# A nanobody against ribosomal protein uL23

The target is large ribosomal subunit protein uL23 of Onion yellows phytoplasma, possibly a single domain of it: MNKYYDLVKAPIITELTNKLIERQNKYTFKVAKTANKVEIKKALESIFQVKVLSVNTRNVLPQFKRKGKFEGYTSGYKKAICKVAPGQKIEILANE

The starting binder is a nanobody: EVQLVESGGGLVQAGGSLRLSCVASGITLSEVATAWYRQPPGNERDWVATIWAGMIALADSVKGRFTVSRDNAKNTLYLQMNSLEPEDTATYYCWDNNNKIWGQGTLVTVSS

Here is the predicted structure of the unmutated complex.
């Protein structure tokens, strides 16, 4: 099966990432730890039929968390910040 | 076996609205990329919208008039079409990009 759909997991939506969308047309995603920039670019262009101008990735390390009596580490993940061509947009589902 | 079944097509006057449904079986829509395409009479299929990983992209020709939503409990993808124009007349198809499966299509006819 086409591995592109395993590469991008979810949008990352925060106040800061929304500002990146509004100001720079940059979208932030949680992606597979094994994904590289070329794969991410190809996947987004193929699936959303947009032009991706650049992709920057960063590994987010596991972090220790305690909530009440429960302790553990978050899973690490890779973050991708993707610039989309001016005039093109990717909408985020409100009720996902 | 993966199946996609479109419904909701019909005849509508220009300026009207219509909501299409695509019910999936054999897959979970939230886990795959799906899309709406349309094929005007005598023409090739044109991309309309894509939904994947909580994200939507719309073709420029339908922005502001069409919206996409998904009901995960019903495993159903929707296309809400407003302000319909005769140029929107086409057979509308749901597409599963992961499995390369088309639905049967639902005809939308917009009269002037």

Residues are numbered sequentially along each chain, without an antibody numbering scheme. The site centres on a hydrophobic patch formed by the target's helical residues Y5, I47 and F48, strand residues P11 and F29, and a loop running through I90 to L93. The binder initially meets it mainly through CDR2, with help from CDR1, CDR3 and the framework.

Every structure and outcome here is computed, and no binding has been measured. Each round mutates the incumbent, the best design so far, and is judged against it.

## Round 1: K100M

The binder's K100, in CDR3, only grazes target N2 and Y5. Against the target, K100M is predicted to make for an essentially unchanged binder, and it is not kept. The methionine finds no lasting contact, suggesting that this peripheral position contributes little.

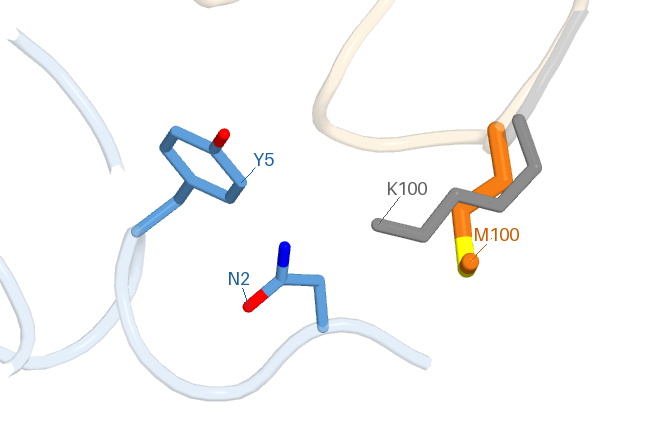
K100M near target N2 and Y5, with the old side chain gray, the new one orange and target residues blue. Each close-up shows one of several predicted models, with close polar atoms joined by dashes; the discussion ignores those that don't recur across predictions.

## Round 2: W52L/A57N/K100M

In CDR2, W52 lies against target Y5, V8, I47 and F48, and A57 against F48; K100 is again at the rim. According to the prediction, these mutations make the binder far better at holding the target, and the variant becomes the incumbent.

L52 keeps the tryptophan's partners except Y5. N57 adds a hydrogen bond to the backbone of target F48, and M100 touches N2. Binder N97 also bonds to N2, while I51 leaves L93. Since K100M did little alone, the CDR2 pair probably matters more, through a better fit, the new bond or both.

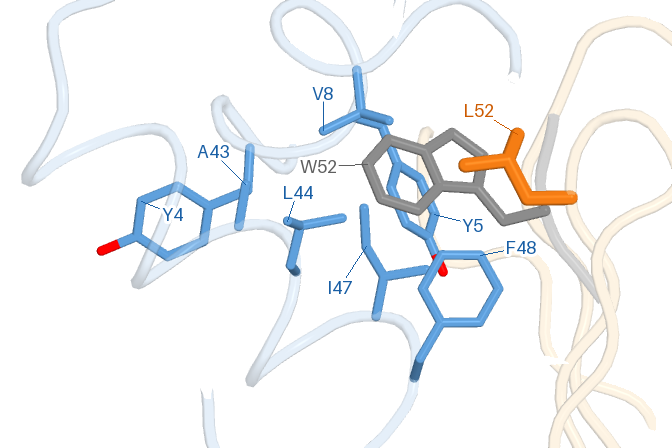
W52L among target Y5, V8, I47 and F48.

## Round 3: N97F

N97, in CDR3, hydrogen-bonds to target N2 and rests on Y5. The N97F variant is predicted to be a stronger binder than the incumbent and replaces it.

The phenyl ring spans target Y5, S46 and I47. Binder A33 now meets I47, although N98 loses Y5. Covering this largely nonpolar helical surface seems worth more than an exposed hydrogen bond that competes with water.

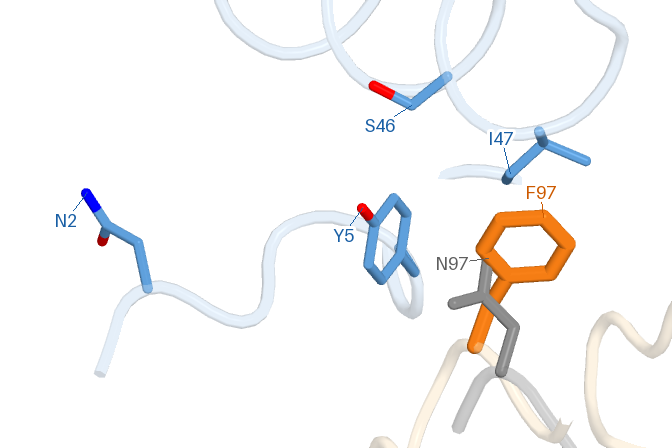
N97F beside target N2, Y5, S46 and I47.

## Round 4: A33G

The methyl group of A33, in CDR1, sits against target I47. A33G makes for a far worse binder in the model and is discarded.

Glycine has no stable contact, and binder F97 loses S46, though W47 picks up target F48. Removing the methyl may leave a packing gap and loosen the binder's backbone.

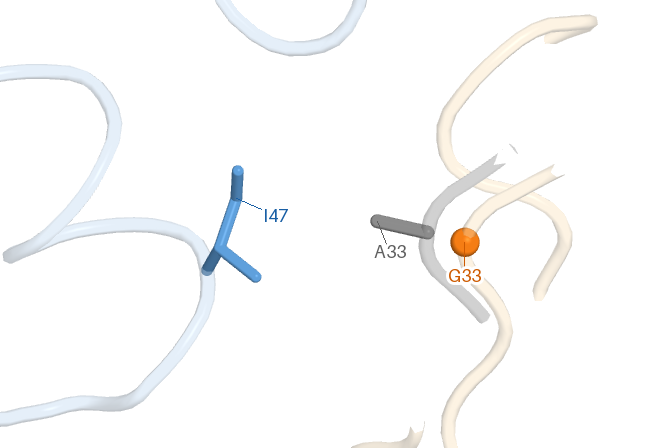
A33G opposite target I47.

## Round 5: T50R/A53Y/L58K

In CDR2, T50 hydrogen-bonds to the backbone of target I47 and lies against I47 and F48. A53 touches P11, and L58 brushes E91. The prediction is that these mutations make the binder far worse at holding the target, so the incumbent stays.

The model cannot place the variant reliably. Arginine and tyrosine may overcrowd spaces occupied by small residues, but no single mutation can be blamed.

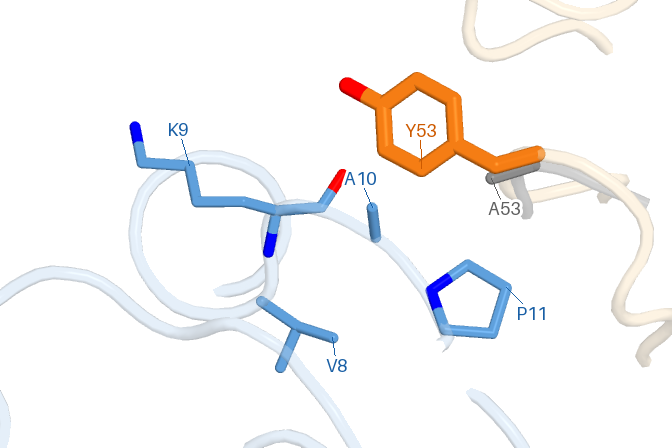
A53Y beside target V8, K9, A10 and P11.

## Round 6: A53G/I56L

A53 rests on target P11. I56 pairs its backbone with that of target E91 and leans on L93. The A53G/I56L variant is a stronger predicted binder than the incumbent, and both mutations are carried forward.

G53 only skims P11 and L93. L56 preserves the backbone bond and the L93 contact while adding packing against E91. Relief of crowding at 53 or a better fit at 56 could explain the gain.

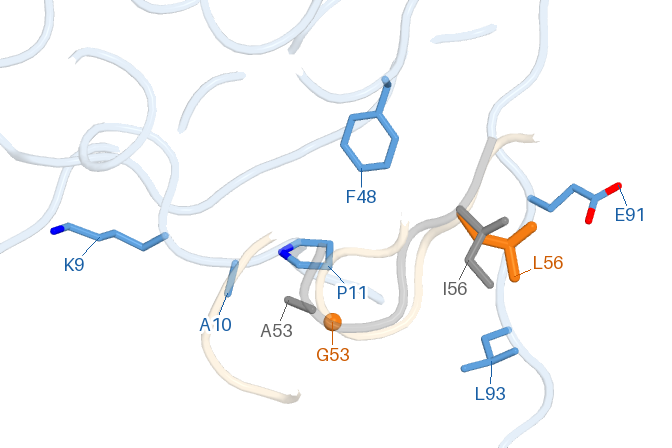
A53G and I56L with target P11, F48, E91 and L93.

## Round 7: I51N/L52P/G54E

In the incumbent, I51 touches target L93, L52 touches P11 and F48, and G54 shares a backbone hydrogen bond with L93. Against the target, I51N/L52P/G54E makes for a far worse predicted binder and is dropped.

No dependable binding arrangement emerges. Proline may distort CDR2, while asparagine and glutamate bring polar groups to a hydrophobic region; their effects cannot be separated.

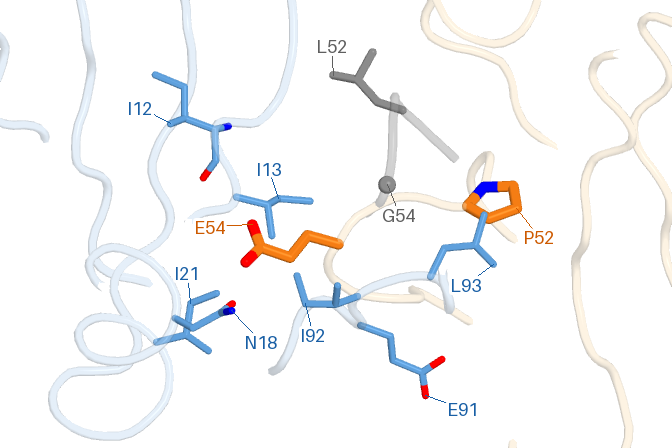
L52P and G54E, laid onto the incumbent's pose, with target I13, I21, I92 and L93.

## Round 8: L52I/G53K/G54L

L52 lies on target P11 and F48, G53 skims P11 and L93, and G54 bonds to the L93 backbone. According to the model, the triple mutation makes the binder far worse at holding the target, and it is set aside.

The variant's placement is again uncertain. A long lysine at 53 or isoleucine's branching near the backbone at 52 might disturb the loop, and replacing both glycines at once may restrict its turn.

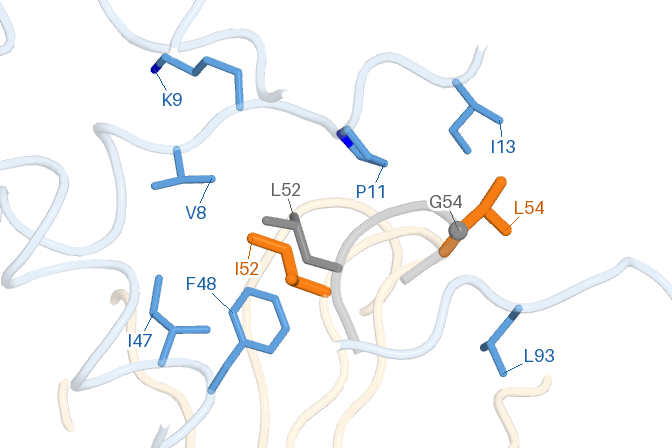
L52I and G54L with target V8, P11, I13, F48 and L93.

## Round 9: G53V

G53 passes lightly over target P11 and L93. The G53V variant is computed to be a weaker binder than the incumbent, so glycine stays.

Valine contacts target A10 and P11, but binder L52 loses P11, M55 loses I13 and N98 loses its hydrogen bond to D6. The side chain seems to act as a wedge, making contacts at its neighbours' expense.

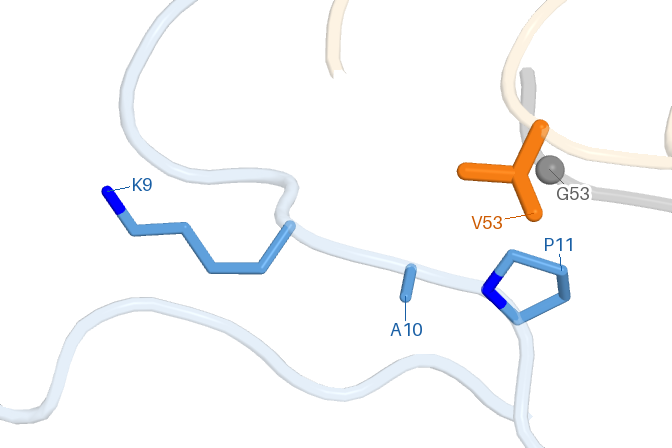
G53V against target K9, A10 and P11.

## Round 10: N57D

N57 hydrogen-bonds to the backbone of target F48. N57D is predicted to make for a far worse binder and is not kept.

The model finds no convincing way to seat it. Asparagine's amide can donate a hydrogen bond to a backbone carbonyl, whereas aspartate, almost identical in shape, would present a negative charge. That mismatch probably explains the loss.

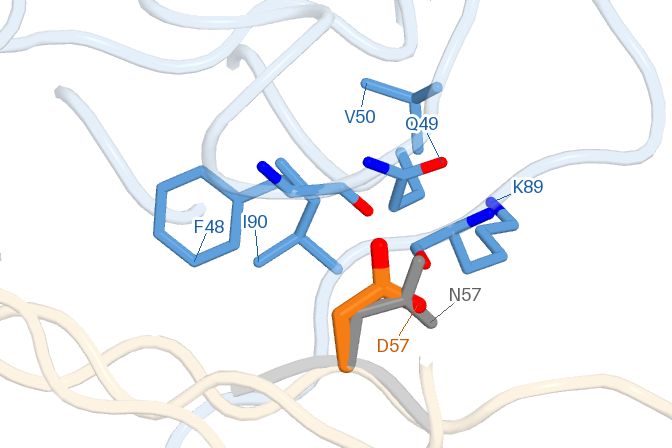
N57D, laid onto the incumbent's pose, near target F48, Q49, V50 and K89.

## Round 11: L56Y/F97M/N98G

L56 bonds to the backbone of target E91 and contacts E91 and L93. In CDR3, F97 covers Y5 and I47, and N98 hydrogen-bonds to D6. According to the prediction, these mutations leave the binder no better or worse at holding the target, and the incumbent remains.

Y56 extends to I92 and M97 retains Y5 and I47, but G98 gives up the D6 bond and binder L52 loses P11. Gains and losses may cancel.

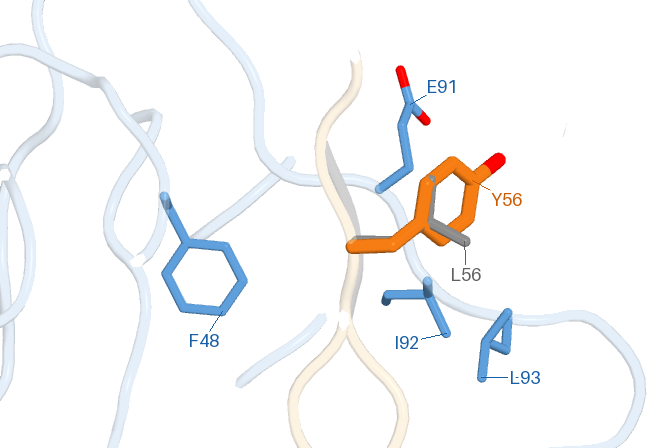
L56Y with target F48, E91, I92 and L93.

## Round 12: V32N/G54L/L56Y

V32, in CDR1, has no consistent target contact. G54 and L56 make backbone bonds with target L93 and E91 respectively, and L56 lies along both residues. This variant is expected to be a stronger binder than the incumbent and takes its place.

Both backbone bonds survive. L54 adds contacts with target I13 and E96, and Y56 reaches I92, which binder M55 relinquishes. N32 remains off the interface. Broader packing by CDR2 is the likely benefit, though no mutation is isolated. Leucine can evidently fit at 54, so round 8's loss probably involved its companions.

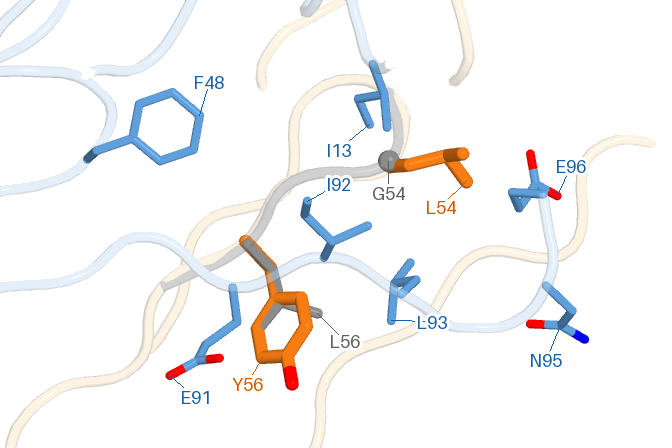
G54L and L56Y with target I13, E91, I92, L93 and E96.

## Round 13: Y56K

Y56 covers target E91, I92 and L93 and bonds to the E91 backbone. Against the target, Y56K makes for a worse binder in the prediction, and tyrosine is retained.

Lysine keeps the backbone bond and forms a salt bridge with E91, but loses I92. Binder M55 regains I92 and M100 touches N2. An exposed ion pair apparently cannot replace the ring's broad packing.

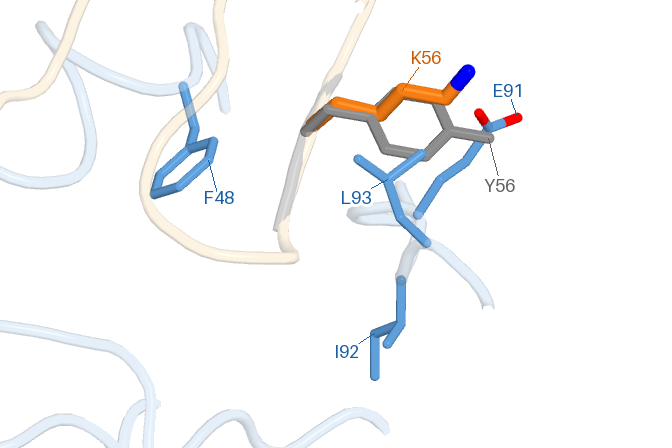
Y56K with target F48, E91, I92 and L93.

## Round 14: E31Y/I51S/G53R

E31, in CDR1, grazes target K9; I51 rests on L93, and G53 skims P11 and L93. The model has these mutations making the binder far worse at holding the target, and none is kept.

Y31 finds no regular partner, and S51 hardly reaches L93. R53 bonds to the K9 backbone and lies along K9, A10 and P11. Other contacts shift: binder W47 and N57 gain packing on F48 and L52 on V8, while M55 loses Y27 and F97 loses S46. Bulk at 53 may again displace the loop, perhaps compounded by shrinking 51.

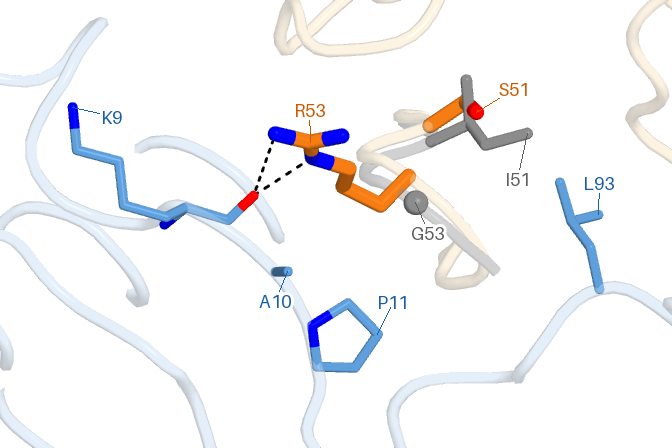
I51S and G53R with target K9, A10, P11 and L93.

## Round 15: M55F/Y56F/F97I

M55 nestles among target P11, I13, Y27, F29, F48 and I90. Y56 covers E91 to L93, and F97 spans Y5, S46 and I47. The variant is a weaker predicted binder than the incumbent, which stands.

F55 additionally reaches I21 and I92, and F56 keeps the tyrosine's contacts. I97 loses S46, binder A33 loses I47, and M100 gains N2. Poorer coverage of the helices or a rigid ring in methionine's pocket could be responsible; the contacts do not settle which.

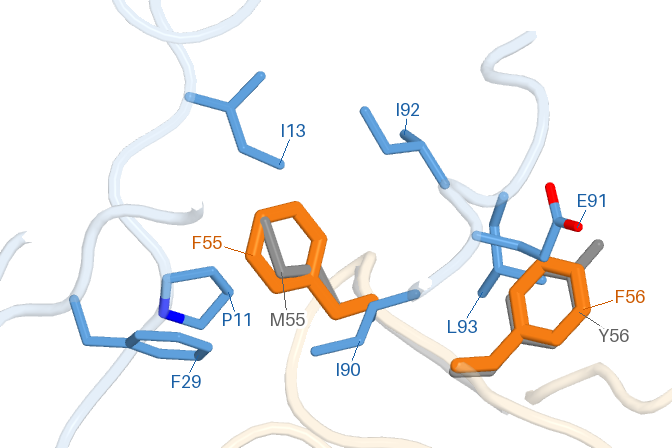
M55F and Y56F with target P11, I13, F29 and I90 to L93.

## Round 16: L52K

L52 sits against target P11 and F48. L52K makes for a worse binder by the model's estimate, so leucine stays.

Lysine retains only F48. Binder L54, M55 and Y56 lose I13, Y27 and I92 respectively, although W47 and N57 gain packing on F48 and N98 bonds to N2. A charge in this hydrophobic patch probably unsettles the whole loop.

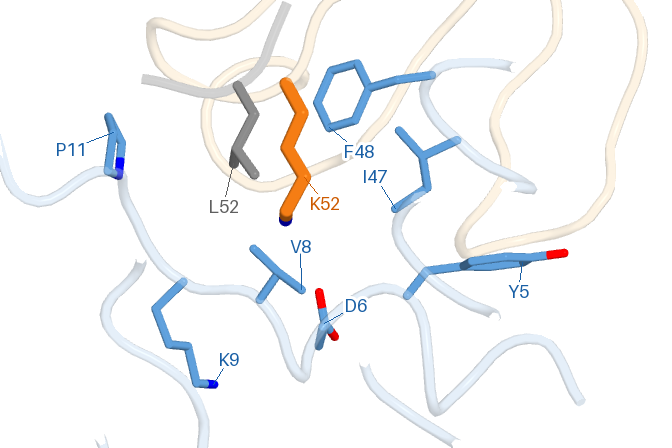
L52K among target V8, P11, I47 and F48.

## Round 17: L52I/L54I/Y56H

L52 contacts target P11 and F48, L54 contacts I13 and E96, and Y56 covers E91 to L93. According to the prediction, these mutations make the binder far worse at holding the target, and they are discarded.

I52 loses P11, and I54 trades E96 for I92. H56 adds a hydrogen bond to the E91 backbone but loses I92, while binder W47 gains F48. The backbone pairings persist, which points to side-chain fit as the likely problem, without singling out a mutation.

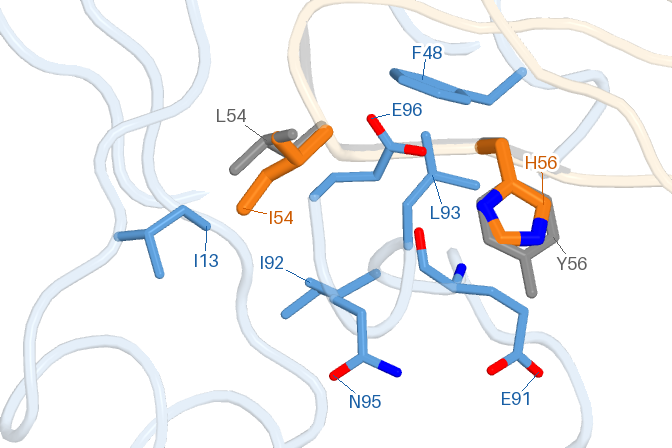
L54I and Y56H with target I13, E91, I92, L93 and E96.

## What the target wants

The best design comes from round 12 and carries V32N/W52L/A53G/G54L/I56Y/A57N/N97F/K100M. It is predicted to bind far better than the start, with a confidently modelled interface: EVQLVESGGGLVQAGGSLRLSCVASGITLSENATAWYRQPPGNERDWVATILGLMYNLADSVKGRFTVSRDNAKNTLYLQMNSLEPEDTATYYCWDFNNMIWGQGTLVTVSS

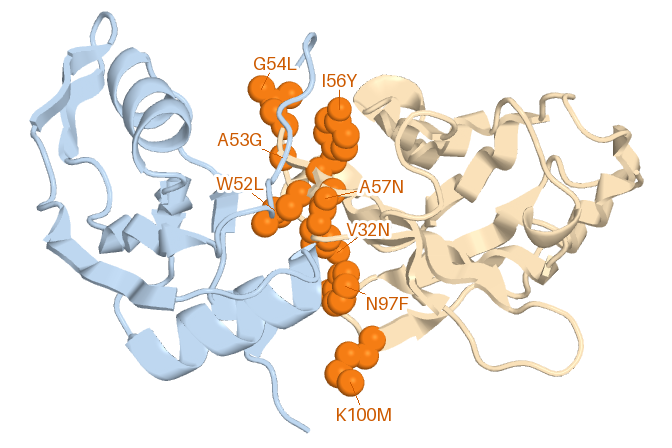
The final complex, with the target pale blue, the binder pale orange and side chains that differ from the start as orange spheres.

The predictions favor an interface carried by CDR2. Binder L52 covers target P11 and F48, M55 fills the hydrophobic pocket, and L54 and Y56 add packing while their backbones pair with target L93 and E91. Glycine suits the tight space at 53, and a neutral hydrogen-bond donor at 57 suits the F48 backbone. T50 and I51 hold target I47 and L93, though neither was varied alone.

Beside the target's helices, the model prefers a broad hydrophobic side chain at binder position 97 and alanine's methyl at 33. At the edges, binder R70 and N72 engage target E96 and N98 engages D6, while positions 32 and 100 appear to matter little.

The predictions argue against bulk at 53, glycine at 33, lysine at 52 or 56, and aspartate at 57. On this target, a new contact or salt bridge is expected to help only if the surrounding packing survives it.